# Side-chain swaps in a minibinder against a phage major tail tube protein

The target was the phage major tail tube protein from Orbaceae.

Target sequence: MALPKKLKYFNVYVNGTSFVGEVESFTPPKLTRKFENYRGAGMPASVPIDMGYEDDALNIEWTIGGLAHEVLKQHGSSLNGVTLRFAGAYQKEDSEDFVKVEIIVNGRHKKHDRGELKLGGSNLTKITTKCTYYKEIVDNEEIIEIDVINMIDKVNGEDRLSKARNAIGL

Starting binder sequence: SEWAEFVALQNRLGELVDPFKPFRDEDFRRVFAEIRERFPELFARYRRTFERLEAQREIALALQRQ

Predicted complex (target, then binder):
């Protein structure tokens, strides 16, 4: 039985710019599927029909502090249309080996929840980002790719939307 | 500006510890020392950031060896 892996460090890059050490937390999206029950005439029970991802399934929450907070505040820029890249390393408790995980999302910020600002860099801003793109790579193998705009819904290389795209002549 | 240069060097450290890129420890140490020498007051103000970067350097070295 393999021991659980532990996240040892991670970096977050915003539009290619590093905020290493300033991002305190990163909560990946829930990736929640929406099912609706269907029961046709003569069926003894309902079947669940997979309707794709829920509206908030690609939302992420992350927190940014000190230096990076000041950079965002100083530039006064909107982060709408931003790309976030999480790059982390996990290690089993009793192993020297690491597993690398990369998560790439593209979206726009829905909410900034600024806490009390204090000298010394302990202030945190919680950001909710609503995304239309999500990709997860583990040790250079793509595990998930979701692109709402381009109708891509891939898990382990299988695109659940390829047949639907072909049926409408794409 | 002094602030823009400080941020650019800090960003360079972040790029150097990217686990999906080969780690170049000599470059990391050079940039880290440059920040400490040129911006001692800012380095002290944001010491937790640089402590985290040092910890990330240790992980990057371990990744390089596997």
């Amino acid at each position: 039985m393999a021991l659980p892996k532990k996240l040892k460090y991670f970096n977050v890059y915003v539009n290619g710019t590093s905020f290493v050490g300033e991002v305190e937390s990163f909560t990946p999206p829930k990736l929640t599927r929406k099912f609706e029950n269907y029961r046709g005439a003569g069926m003894p029970a309902s079947v669940p029909i997979d309707m794709g991802y829920e509206d908030d399934a690609l939302n992420i929450e992350w927190t940014i502090g000190g230096l990076a907070h000041e950079v965002l505040k100083q530039h006064g820029s909107s982060l709408n249309g931003v790309t976030l890249r999480f790059a982390g390393a996990y290690q089993k408790e009793d192993s020297e080996d690491f597993v690398k995980v990369e998560i790439i999302v593209n979206g726009r910020h829905k909410k900034h929840d600024r806490g009390e600002l204090k000298l010394g860099g302990s202030n945190l801003t919680k950001i909710t980002t609503k995304c239309t793109y999500y990709k997860e790579i583990v040790d250079n193998e793509e595990i998930i790719e979701i692109d709402v705009i381009n109708m891509i819904d891939k898990v382990n290389g299988e695109d659940r939307l390829s047949k639907a795209r072909n049926a409408i002549g794409l | 500006s002094e602030w823009a240069e400080f941020v650019a060097l800090q960003n360079r450290l972040g790029e150097l510890v990217d686990p999906f890129k080969p780690f170049r420890d000599e470059d990391f140490r050079r940039v880290f020392a440059e920040i400490r020498e040129r911006f001692p007051e800012l380095f002290a103000r944001y010491r937790r950031t640089f402590e985290r970067l040092e910890a990330q350097r240790e992980i990057a070295l371990a990744l390089q060896r596997q």

Every structure and binding effect described here was computed rather than measured.

## Mutant 1: N11Q

The starting binder served as the first template. N11Q lengthened a residue in its helix 1 that only grazed target T17 and S18. The mutant was predicted to bind comparably to the template and was not kept. Q11 rested against T17, but binder W3 lost its hydrogen bond to target Q74, and binder F6 and V7 lost their packing on target L67 and V71. The gain and losses may have offset each other.

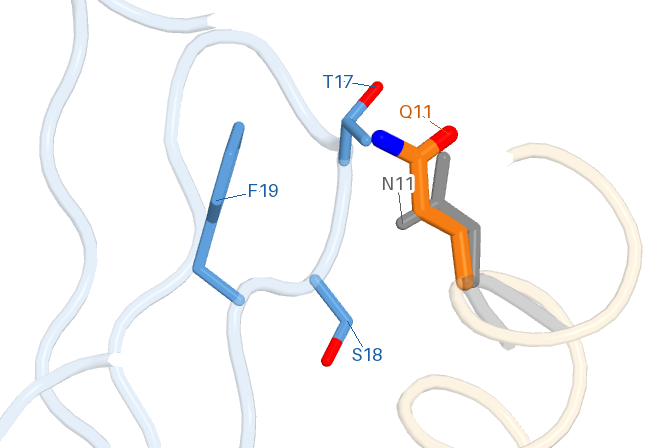
N11Q beside target T17, S18 and F19, with the old side chain gray, the new one orange and target residues blue. Throughout, dashed lines are the polar contacts of just the one model drawn; the description keeps to bonds found in a majority of the models.

## Mutant 2: F20E

F20E put an acid in place of a binder loop residue that lay against target A87, K100, V101 and E102. The swap was a predicted loser for binding. The mutant could not be placed reliably on the target, possibly because a carboxylate was a poor substitute for a broad aromatic face.

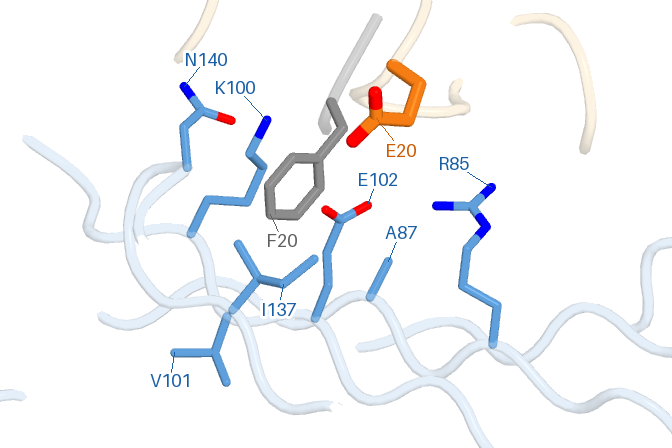
F20E with nearby target residues, including A87, K100, V101 and E102.

## Mutant 3: V17A + I59K

The binder was altered by V17A + I59K. The backbone of V17, in helix 1, had hydrogen-bonded to target Y9 and N11, while I59, in helix 4, had contacted target Y9 and F98. The predicted grip loosened greatly, and no dependable binding arrangement emerged. A charge beside the aromatic rings or the smaller residue at position 17 could have been responsible.

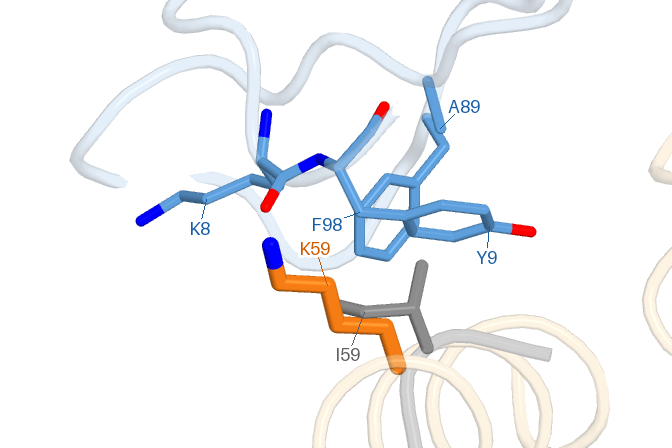
I59K laid onto the template's pose, near target K8, Y9, A89 and F98.

## Mutant 4: A60L

A60L enlarged a helix 4 residue that had no consistent contact with the target. The swap greatly strengthened the predicted interaction, and this mutant became the template.

L60 itself only brushed target Y9. Elsewhere, binder P19 gained contact with target G88 and binder Y46 with target E70, while binder R52 left target G21. Leucine may have adjusted how the helices sat on the target, since its direct contact seemed too light to explain the gain.

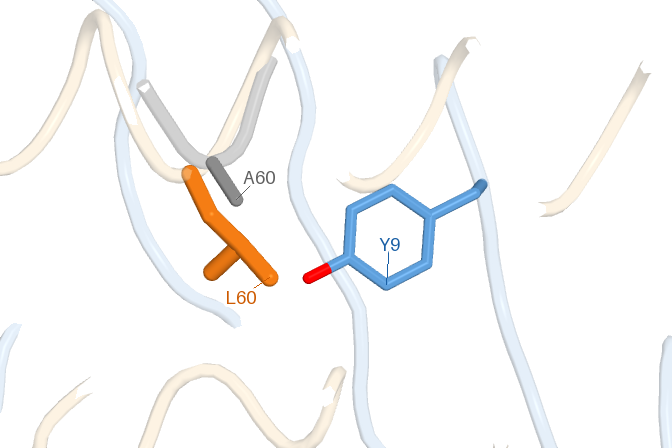
A60L next to target Y9.

## Mutant 5: L53A

L53A trimmed a helix 4 residue that had touched target V20 in the starting design but had no regular partner in the new template. The mutant was a weaker predicted binder than the template.

A53 met target V20, as did binder Q10 and V17, and binder N11 reached target T17. However, binder P19 lost target K100 and binder Y46 lost target E70. The leucine may have supported a better overall seating of the binder.

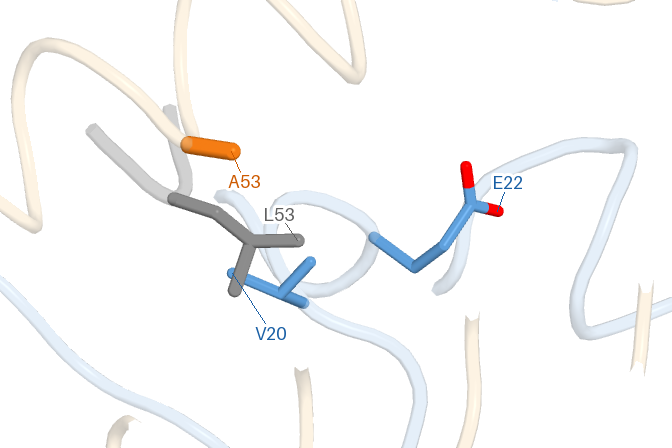
L53A near target V20 and E22.

## Mutant 6: D18W + Q56Y

D18W + Q56Y made two polar residues aromatic. Binder loop residue D18 had touched target Y13 and formed a salt bridge with R85; Q56, in helix 4, had leaned on target Y9 and hydrogen-bonded to target N11. In the prediction, the pair was a heavy loser for binding. No trustworthy complex resulted. Lost polar pairing and added bulk were both plausible causes, and neither swap could be singled out.

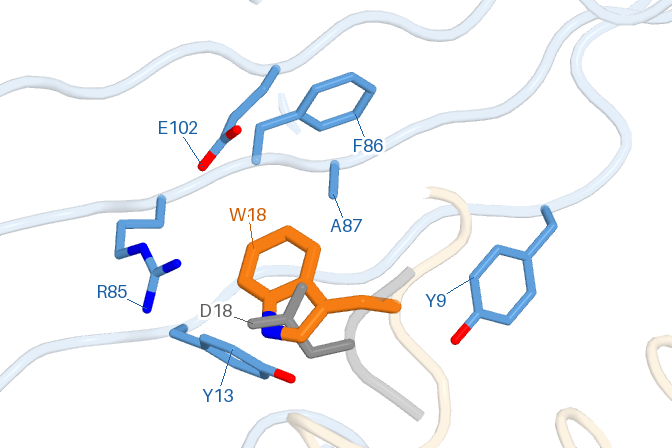
D18W among target residues including Y9, Y13, R85 and E102.

## Mutant 7: E15V

E15V removed a charge from helix 1, where the glutamate had only skimmed target Y13 and T17. The modelled grip became much looser. V15 made similarly faint contact with target Y13 and S18, so the contacts did not explain the loss. Valine's low preference for helices might have contributed.

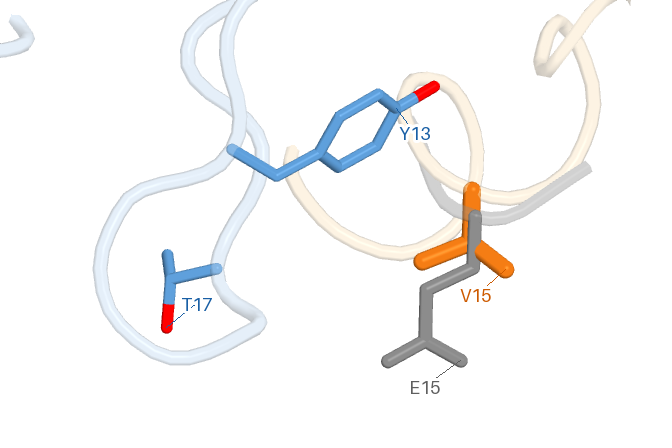
E15V alongside target Y13 and T17.

## Mutant 8: N11Y

N11Y introduced a large ring into helix 1, where the template's asparagine rested on target F19. The swap sharply weakened the computed interaction. Y11 lay against target S18 and V20 instead. Since glutamine had been tolerated in the starting design, this site probably suited a modest amide better than a bulky ring.

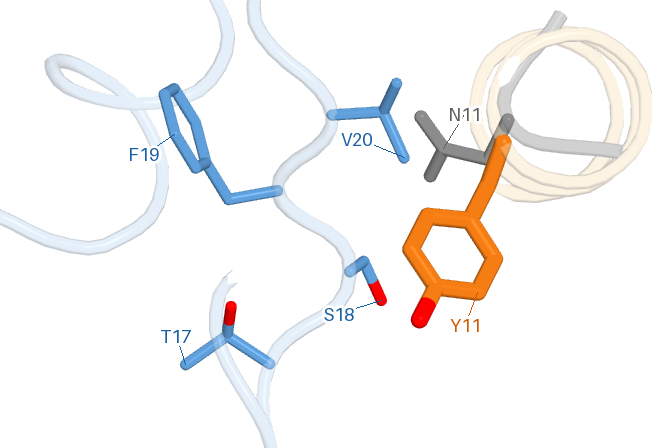
N11Y with target T17, S18, F19 and V20.

## Mutant 9: T49E

T49E placed an acid in helix 4, where threonine had contacted target L67. The mutant was expected to bind far more weakly than the template. E49 lay against target E22, suggesting repulsion between the two negative charges. Binder Y46 also lost target E70, and added packing of binder F20 on target A87 and binder L60 on target Y9 evidently did not compensate.

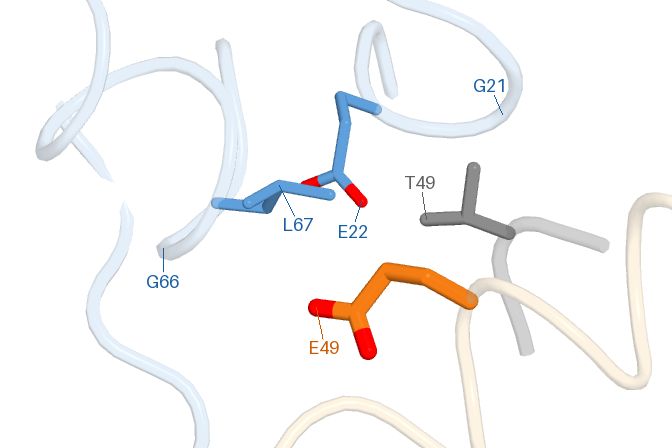
T49E near target G21, E22, G66 and L67.

## Mutant 10: N11I + F20R

N11I + F20R changed both the helix 1 contact with target F19 and the loop contact with target K100, V101 and E102. The combination was a predicted loser by a wide margin. Its position on the target was uncertain. Losing the ring at position 20 was a plausible cause, as with F20E, although N11I could have contributed.

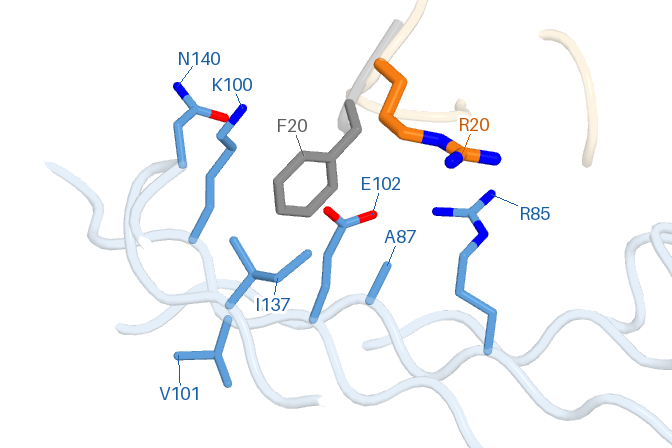
F20R amid target residues including R85, K100, V101 and E102.

## Mutant 11: Q56S

Q56S shortened the helix 4 residue that touched target Y9 and hydrogen-bonded to target N11. The predicted grip slackened greatly. Serine still met Y9 but lacked the hydrogen bond, suggesting that glutamine's reach mattered. Packing also shifted elsewhere: binder F20 and R52 gained target A87 and G21, while binder P19 and A62 lost target K100 and F98.

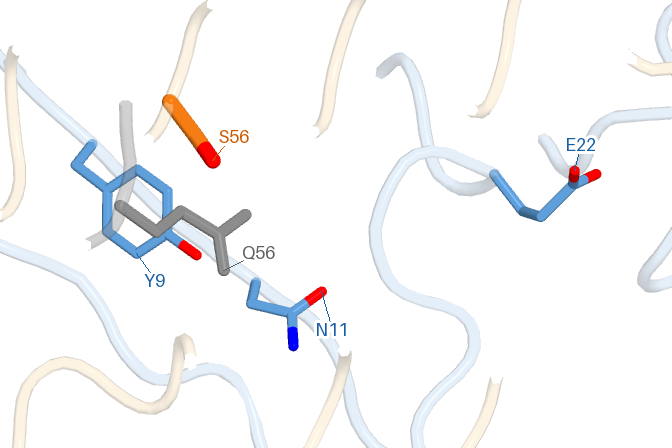
Q56S beside target Y9, N11 and E22.

## Mutant 12: E15N + I59L

E15N + I59L altered a helix 1 residue lightly touching target Y13 and T17, and a helix 4 residue nestled against target K8, Y9 and F98. Together the swaps severely weakened the modelled interaction, leaving no reliable structure to inspect. Asparagine, like valine, favors helices less than glutamate does, and leucine branches differently from isoleucine. Either change could have mattered.

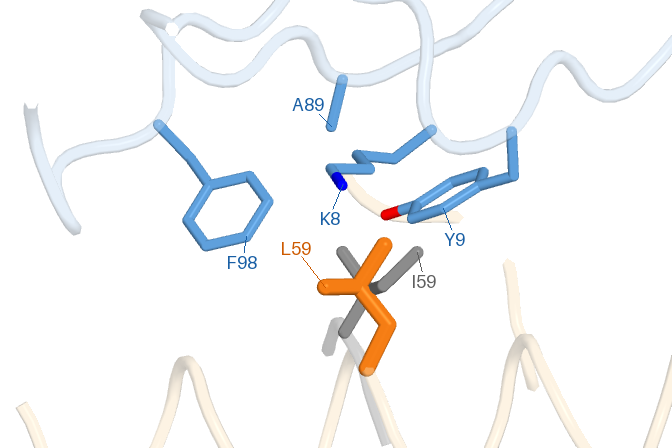
I59L with target K8, Y9, A89 and F98.

## Mutant 13: W3E + V17L

W3E + V17L changed both ends of helix 1. W3 had covered target L67 and Q74 and hydrogen-bonded to the latter, while the V17 backbone had bonded to target Y9. The mutant was a much weaker predicted binder than the template.

L17 kept the backbone bond, whereas E3 lost the tryptophan's contacts and brought its negative charge near target E70. This made W3E the likelier cause, though it was not tested alone.

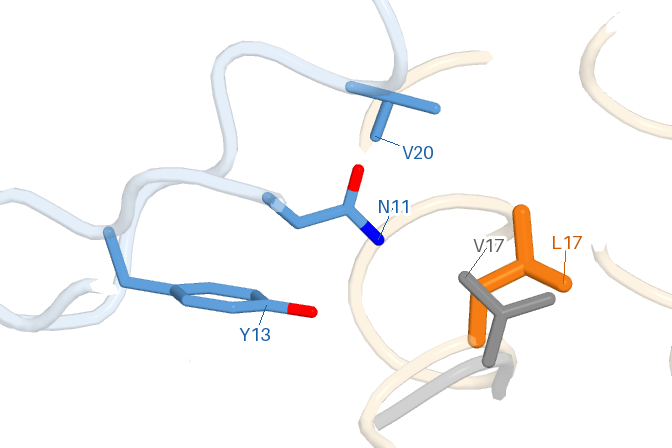
V17L near target N11, Y13 and V20.

## Mutant 14: I59R + Q66I

I59R + Q66I replaced two neighbors of target F98. I59, in helix 4, had also touched target K8 and Y9; the binder's terminal Q66 had touched target D97 and hydrogen-bonded to the F98 backbone. For predicted binding, the pair lost heavily. No credible placement was found, perhaps because arginine put charge into a hydrophobic contact, or because isoleucine's side chain could not hydrogen-bond.

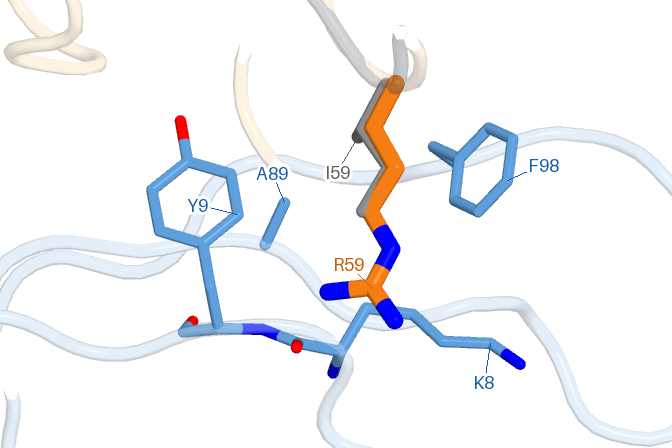
I59R superimposed on the template's pose, beside target K8, Y9, A89 and F98.

## Mutant 15: F20Y + A62R

The binder was altered by F20Y + A62R. Loop residue F20 had lain across target K100, V101 and E102, and A62, in helix 4, had touched target F98. The predicted grip tightened, and this mutant became the template.

Y20 preserved the ring's contacts, reached target D139 and hydrogen-bonded to the backbones of K100 and D139. R62 stayed against F98, while binder L63 lost target K100. The added hydroxyl offered a reasonable explanation, but its effect could not be separated from that of A62R.

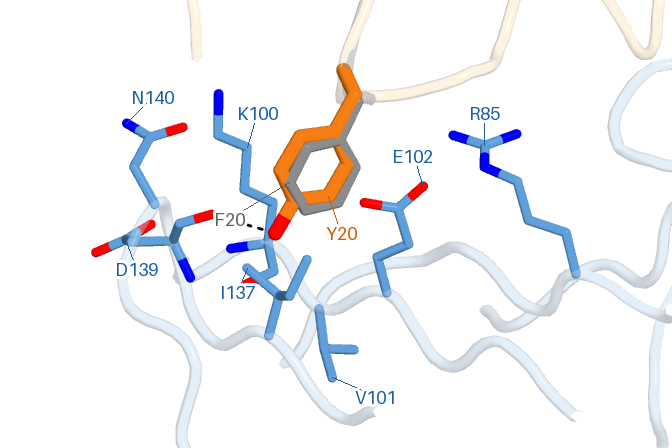
F20Y among target residues including K100, V101, E102 and D139.

## Mutant 16: Y20R

Y20R replaced the loop tyrosine that contacted target K100, V101, E102 and D139 and bonded to the target backbone. The swap greatly weakened the predicted interaction.

R20 formed a salt bridge with target E102 but lay against the like-charged target R85, and the tyrosine's hydrogen bonds disappeared. Helix 1 also traded contacts with target F19 and Y9 for contacts with V20. The salt bridge probably could not repay the lost ring and the nearby repulsion.

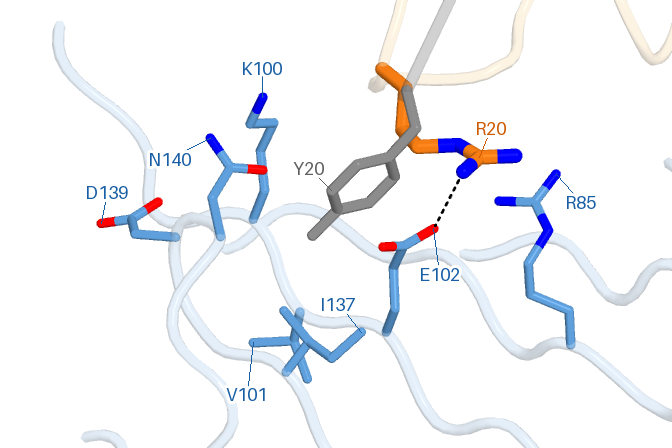
Y20R with target residues including R85, K100, E102 and D139.

## The final design: F20Y + A60L + A62R

The best design was mutant 15, which carried A60L forward and added F20Y + A62R. It was predicted to bind far better than the starting binder, and its interface was modelled with confidence.

Final binder sequence: SEWAEFVALQNRLGELVDPYKPFRDEDFRRVFAEIRERFPELFARYRRTFERLEAQREILLRLQRQ

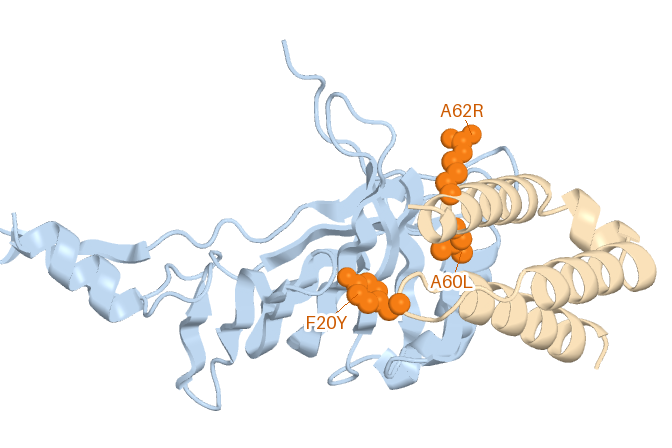
The whole final complex, with the target pale blue, the binder pale orange and side chains that differ from the start as orange spheres.

## What this target wants from a binder

The predictions favored an aromatic residue at binder position 20, lying across target K100, V101 and E102; tyrosine there also reached the target backbone. Beside it, binder P19 fitted against target Y9, A87, G88 and K100, and binder D18 paired with target R85.

In helix 4, they favored leucine at 60 and 53, despite little direct contact, and a glutamine at 56 long enough to reach target N11. Binder I59, R62, L63 and Q66 gathered around target F98. Every mutant lacking I59 fared much worse, although each carried a second swap. At the other end of the interface, binder W3, F6, Y46 and T49 packed around target L67. Helix 1 did best with an amide at 11 and glutamate at 15.

The predictions disfavored an acid at 49, near target E22, and probably at 3, near target E70. They also argued against glutamate or arginine at 20, a bulky ring at 11, valine at 15, and shortened side chains at 53 or 56.